# A minibinder on the S4 domain of a tyrosine--tRNA ligase

The surface covered by the binder was an exposed β-strand edge, flanked by hydrophobic side chains and polar loops, on the S4 RNA-binding domain of tyrosine--tRNA ligase from Amoebophilus asiaticus. The 79-residue minibinder paired its first strand with this edge and laid its second helix alongside.

Target sequence: EHMLDLVASTGFGIMFNSKGEVRRAIQEGSLSVNKEKITDPLQKPNLKLLQDKYLLVQRGKKHHYLIKV

Starting binder: SNEIIASIYDKEEAERIFKAADSPERTVKIGNIEVKVRELREGGEEYAVRLFTYRGRTYAVRSLPDDSDVVLDVVKILQ

Folding the sequences together gives this model.
Amino acid sequence: EHMLDLVASTGFGIMFNSKGEVRRAIQEGSLSVNKEKITDPLQKPNLKLLQDKYLLVQRGKKHHYLIKV
Amino acid sequence: SNEIIASIYDKEEAERIFKAADSPERTVKIGNIEVKVRELREGGEEYAVRLFTYRGRTYAVRSLPDDSDVVLDVVKILQ
Repeated sequence: EHMLDLVASTGFGIMFNSKGEVRRAIQEGSLSVNKEKITDPLQKPNLKLLQDKYLLVQRGKKHHYLIKV
Repeated sequence: SNEIIASIYDKEEAERIFKAADSPERTVKIGNIEVKVRELREGGEEYAVRLFTYRGRTYAVRSLPDDSDVVLDVVKILQ
């Protein structure tokens, strides 16, 4: 599973409506996960959870989502 | 599966989302943080919008009404 797939499947219809939208956000440099900008949609999502239970997804300047895993 | 449990807003966005809620405002204390709370209905679900200041910056957290402790986790993440 790639970062693109993880982000697209999380909160579908809320954060993003398609894998294409996620890919465009990555291309624009507007997607960050755990405060790190995502530059490769095909990277593996080997992320350390914040507080051992959360991912923080940021889309642009205005959209921050806390995801419980 | 992964679940979105909160949306976090800062500055003008925090104030805008808080003002957009329809319910009367109430004030609670969560840990050491004074928090203003309003409720809103979106997509057939009810949410609380919790507005607070942390280290001189205004934030709002939208989450389920019963999930007030998420504010404490958010401030730890914002550090």

Every structure described here, like every gain, loss or tie in binding, was computed rather than measured. Each step mutated the baseline, the best design up to that point, and was judged against it.

## The paired strand and its flanking helix

The first step, N2I, replaced the binder's loop residue Asn2, which hydrogen-bonded to target Thr10 and lay against Thr10 and Ile67. The prediction for N2I was weaker binding. The variant could not be placed confidently on the target, perhaps because isoleucine has no polar group to keep that hydrogen bond.

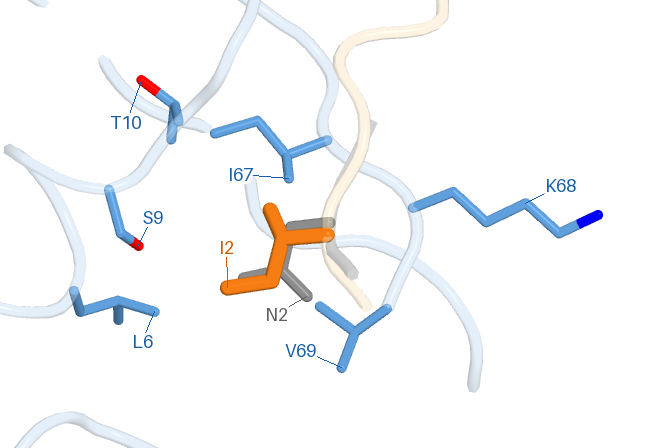
N2I near target Thr10 and Ile67, with the old side chain in gray, the new one in orange and target residues in blue. Only one of the repeated predictions is pictured each time, with dashes for its possible hydrogen bonds; only those that persist from model to model count as bonds in the text.

I4Y and I5M came together in the first strand, where Ile4 touched target Gly11, Ile14, Met15 and Tyr65, and Ile5 touched target Tyr54, Leu66 and Lys68. Predicted engagement of the target stayed about the same, and the baseline stood. Tyr4 met target Ile14 and Ile67, while Met5 kept the Lys68 contact and a backbone hydrogen bond to Leu66. These bulky, largely nonpolar replacements apparently covered the surface adequately.

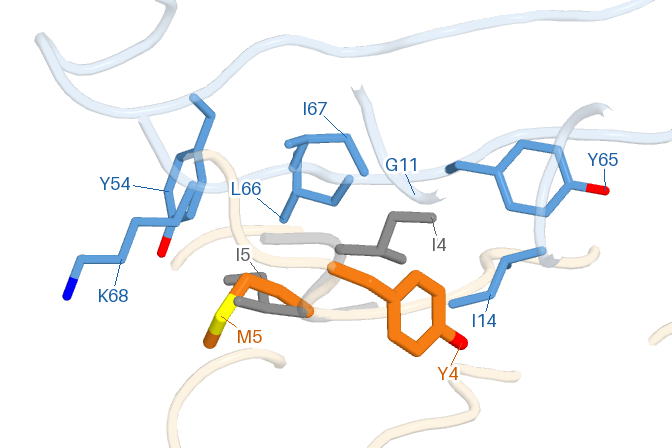
I4Y and I5M among target Ile14, Tyr54, Leu66, Ile67 and Lys68.

V70E altered a second-helix valine that only grazed target Leu66. This form of the binder was predicted to grip less tightly. Glu70 made no lasting target contact, so contacts explained little, although a charge beside a nonpolar patch may have been costly.

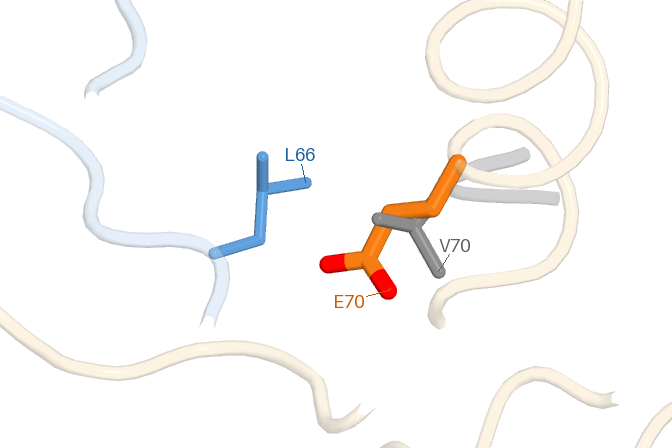
V70E beside target Leu66.

K76T and I77R changed the same helix. Lys76 had rested on target Gln51, while Ile77 touched target Leu50, Gln51 and Leu66 and hydrogen-bonded through its backbone to Lys35. After both mutations, the binder was expected to bind more loosely. No reliable pose emerged. Arginine may have suited the leucines poorly, but neither mutation was tested alone.

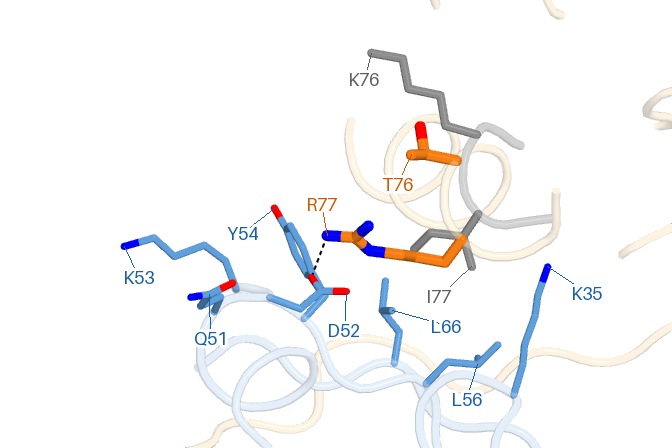
K76T and I77R near target Lys35, Gln51, Tyr54 and Leu66.

D73Y replaced a helix aspartate that formed a salt bridge with target Lys53 and both touched and hydrogen-bonded to Tyr54. Applied to the baseline, it was predicted to disfavor binding strongly. The variant's placement was uncertain; a large neutral ring probably could not stand in for the compact carboxylate.

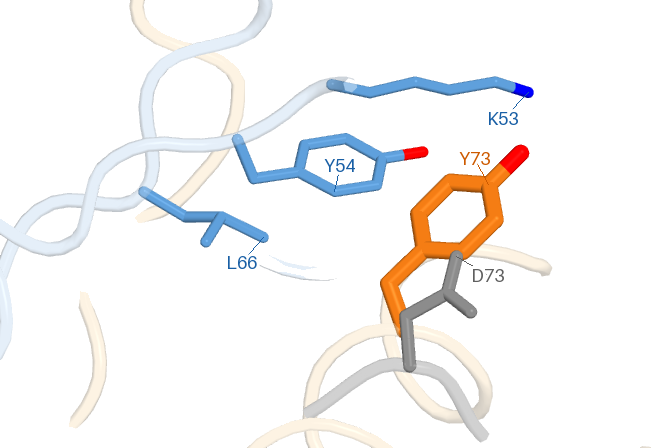
D73Y facing target Lys53, Tyr54 and Leu66.

I4T and I5L revisited the strand isoleucines, which lay against target Ile14 and Tyr54, respectively, among other residues. In predicted binding, the pair fell far behind the baseline, and no dependable complex was obtained. Smaller, polar threonine may have covered the hydrophobic patch badly, though leucine's different shape could also have contributed.

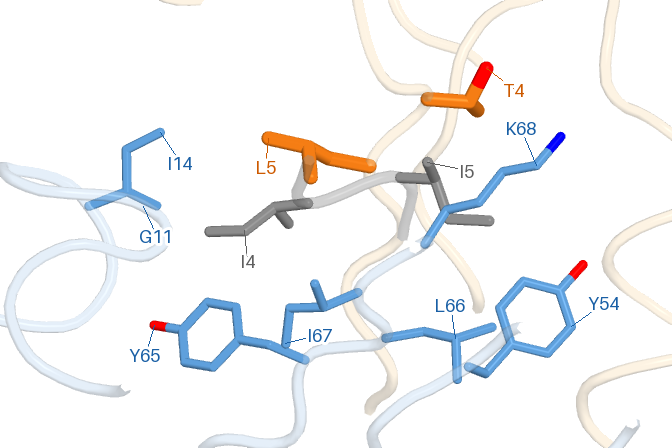
I4T and I5L, laid onto the earlier design's pose, near target Ile14, Tyr54, Tyr65 and Leu66.

A6P changed a strand alanine whose backbone hydrogen-bonded with that of target Leu66. The computed verdict was weaker binding, with no trustworthy pose. Proline lacks an amide hydrogen and constrains the backbone, so it probably disrupted the strand pairing.

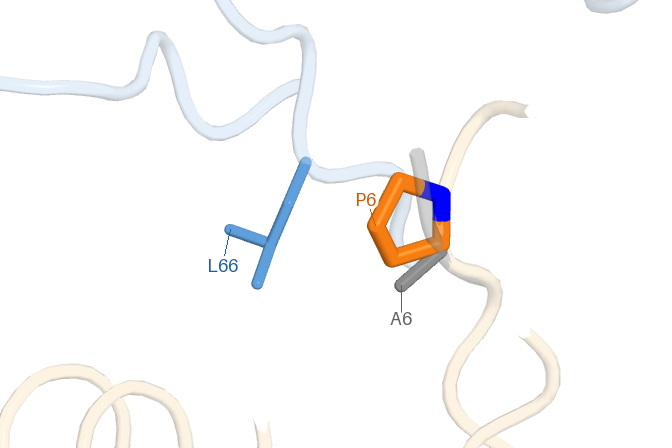
A6P opposite target Leu66.

L78I exchanged a leucine at the end of the second helix that just brushed target Lys35. Modelled engagement persisted essentially unchanged, and the mutation was not kept. Ile78 brushed the same lysine, suggesting that branching mattered little at this margin.

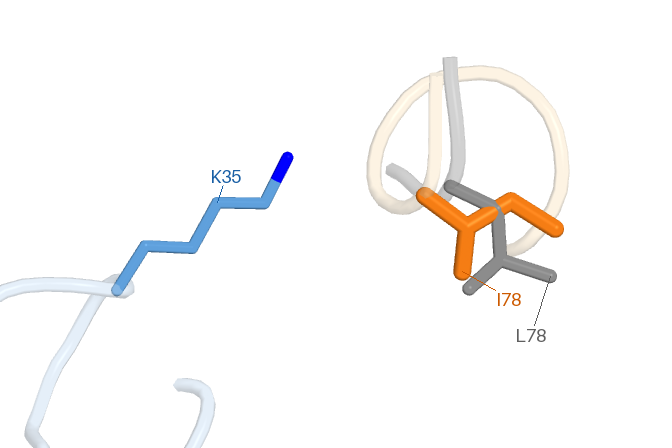
L78I beside target Lys35.

I4A shortened the strand side chain that covered target Gly11, Ile14, Met15 and Tyr65. The I4A form was predicted to hold the target less tightly. Ala4 only skimmed the surface, and binder Asn2 lost its contact with target Ile67. Together with the tyrosine and threonine variants, this suggested that position 4 needed nonpolar bulk.

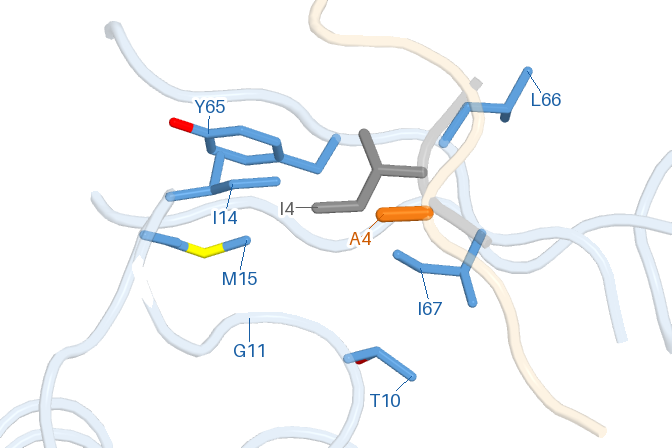
I4A over target Gly11, Ile14, Met15 and Tyr65.

## The N-terminal loop and the interface margins

N2R, still made on the starting design, replaced the asparagine that met target Thr10 and Ile67. After N2R, the binder was expected to bind more tightly, and it became the baseline. Arg2 formed a salt bridge with target Glu1, hydrogen-bonded to Ser9 and Thr10, and lay across Leu6, Thr10, Ile67 and Val69. Its long stem apparently covered nonpolar surface while its guanidinium group reached polar partners.

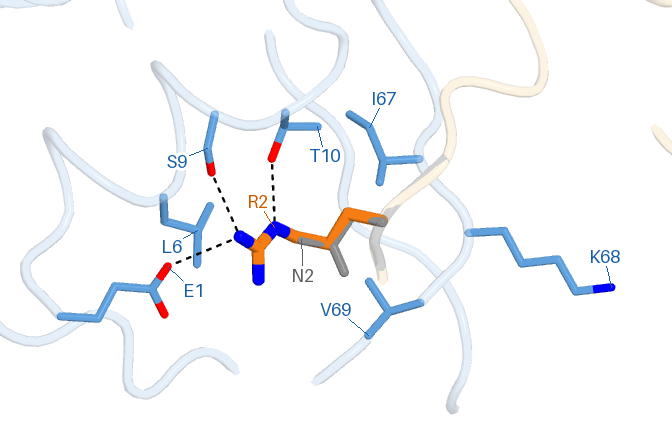
N2R among target Glu1, Leu6, Ser9, Thr10, Ile67 and Val69.

D10E in the first strand and I17V in the first helix changed residues that had no stable target contact. Together they were predicted to favor binding, and both were carried forward. Glu10 lightly touched target His64, Val17 made no steady contact, and binder Glu13 lost its packing and salt bridge with target Lys62. These contacts did not explain the gain, and neither mutation could be credited alone.

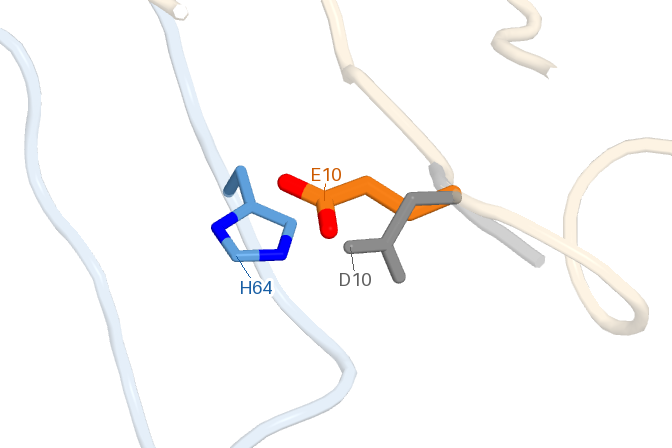
D10E beside target His64.

I77V trimmed a helix residue that now touched target Leu50, Tyr54 and Leu66. In predicted binding it was neither a gain nor a loss, so Ile77 stayed. Val77 retained both leucine contacts and the backbone hydrogen bond to target Lys35, so a smaller hydrophobic side chain seemed sufficient.

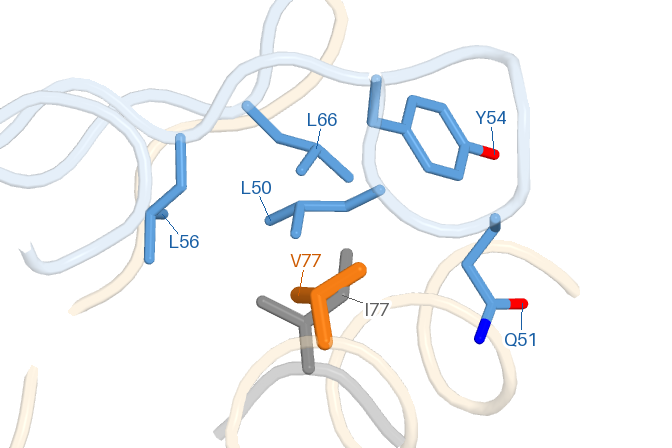
I77V against target Leu50, Tyr54 and Leu66.

R2K replaced the loop arginine, which in this baseline paired with target Glu1 and rested on Leu6 and Ile67. The prediction was much weaker binding. Lys2 touched target Leu6 and Val69 but formed no salt bridge. Positive charge alone seemed insufficient without arginine's reach and broad hydrogen-bonding tip.

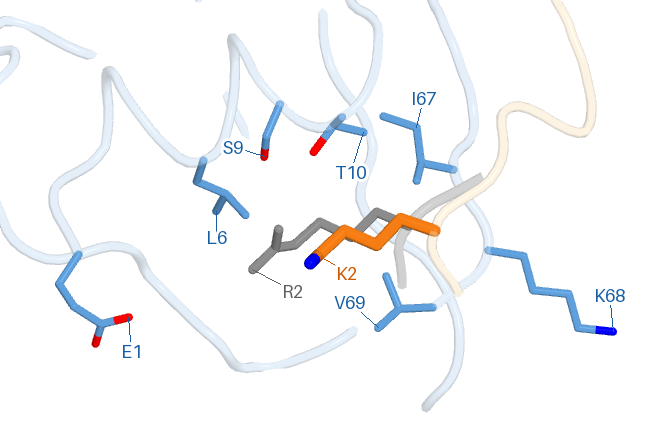
R2K near target Glu1, Leu6, Ile67 and Val69.

R2I put a branched hydrocarbon in place of the same salt-bridged arginine. Predicted engagement of the target waned sharply. Ile2 rested only on target Thr10, and binder Ile4 lost its contacts with target Gly11 and Tyr65. As in the first step, isoleucine appeared unable to satisfy this partly polar site.

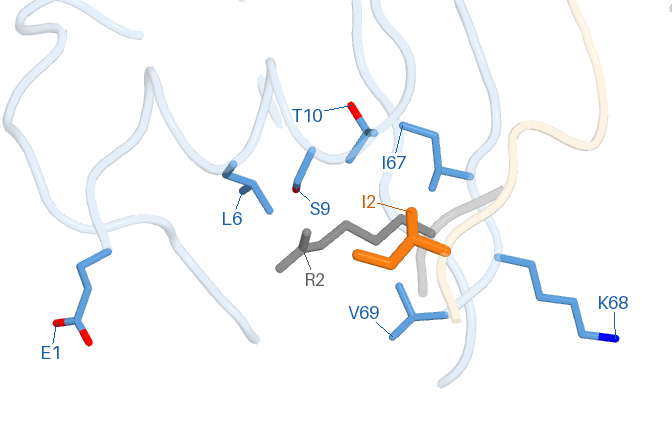
R2I near target Glu1, Leu6, Thr10 and Ile67.

R2H and K76H together replaced the arginine paired with target Glu1 and the helix lysine lying on target Gln51. This form was predicted to grip far less tightly. His2 touched target Leu6, Thr10, Ile67 and Val69 without a salt bridge, and His76 still met Gln51. Binder Leu78 gained contact with target Leu56, while binder Ile4 lost target Gly11. The single mutations at position 2 made arginine's removal a plausible cause, though K76H was not isolated.

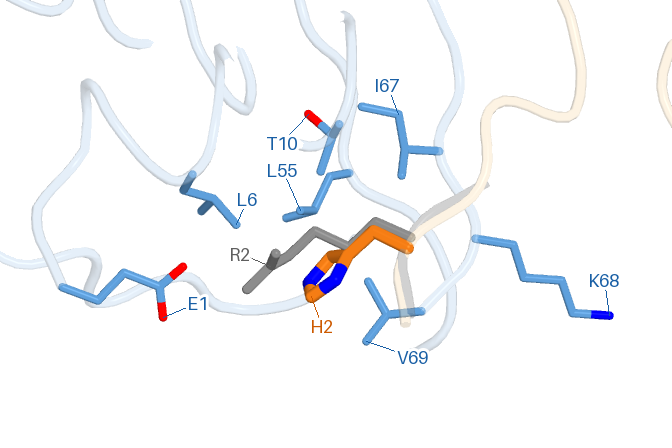
R2H among target Glu1, Leu6, Thr10, Ile67 and Val69.

## The two ends of the strand

Y9W enlarged a first-strand tyrosine that had only glancing contact with target Lys62. After Y9W, the binder was predicted to bind more tightly, and the mutation joined the baseline. Trp9 settled against target His63, where its broader ring probably offered more packing surface. Binder Glu13 also regained contact with target Lys62, and binder Arg16 no longer sat near that lysine, which may have eased charge repulsion.

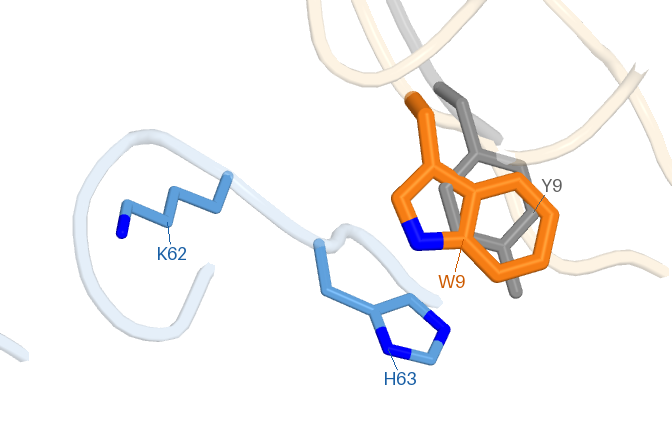
Y9W beside target Lys62 and His63.

S1Y changed the binder's first residue, which grazed target Lys68 and Val69. Applied to the baseline, it was computed to disfavor binding. Tyr1 grazed the same residues, and binder Ile77 gained contact with target Gln51, so the contacts left the loss unexplained.

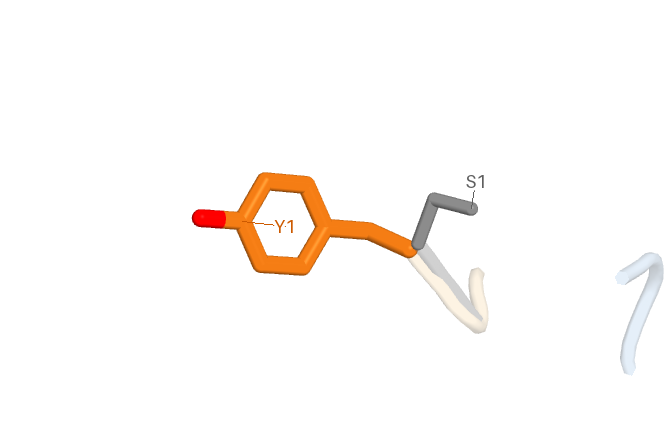
S1Y, with no target residue close enough to be drawn.

R2A and D73E were made together. Arg2 now lay on target Leu6, Ile67 and Val69 and hydrogen-bonded to Ser9 and Thr10, while binder Asp73 touched and hydrogen-bonded to target Tyr54. In predicted binding, the pair was a large step backward. Ala2 made only faint contacts, and Glu73 touched Tyr54 without the hydrogen bond. Binder Ile4 lost target Gly11, although binder Ile77 regained target Leu66. Lost polar interactions at either mutated site could have contributed.

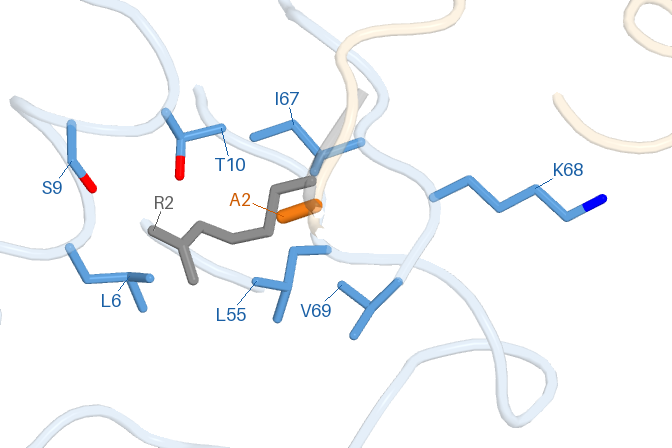
R2A near target Leu6, Ser9, Thr10, Ile67 and Val69.

E10H and K76Y replaced the strand glutamate, now touching and hydrogen-bonded to target His64, and the helix lysine on target Gln51. The computed verdict was weaker binding. Both new rings kept those partners, but the hydrogen bond to His64 disappeared. That loss may have mattered, though the two mutations were not separated.

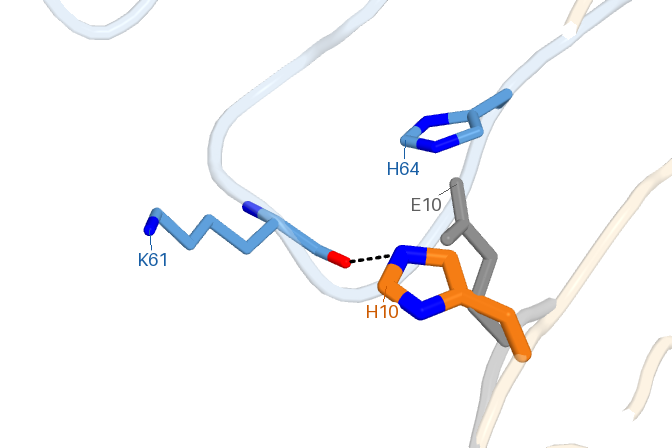
E10H near target Lys61 and His64.

## The whole interface

The best design was the baseline established by Y9W, which also carried N2R, D10E and I17V. It was predicted to bind far better than the starting design, and its interface was modelled with confidence.

Final binder: SREIIASIWEKEEAERVFKAADSPERTVKIGNIEVKVRELREGGEEYAVRLFTYRGRTYAVRSLPDDSDVVLDVVKILQ

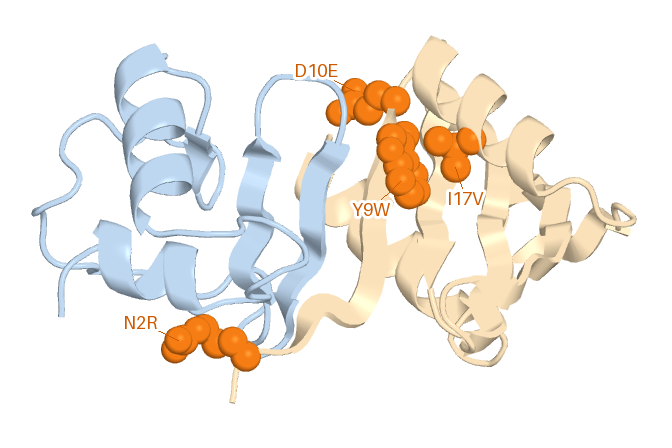
The final complex, with the target in pale blue, the binder in pale orange and side chains that differ from the start as orange spheres.

The predictions favored a binder strand whose backbone, at positions 3, 5, 6 and 8, paired with target Lys68, Leu66 and His64, with bulky hydrophobic side chains at positions 4 and 5. At one end they favored arginine at position 2, spanning target Leu6 and Ile67 to reach polar partners that varied between models. At the other they favored tryptophan at position 9 against target His63. Glutamate at position 10 suited target His64, although its gain was seen only together with I17V.

On the binder's second helix, the predictions favored a short, hydrogen-bonding aspartate at position 73 beside target Tyr54, and isoleucine or valine at position 77 against target Leu50. They argued against proline in the paired strand, a small side chain at position 4, glutamate at 70, tyrosine at 1 or 73, and every tested replacement of Arg2, even lysine.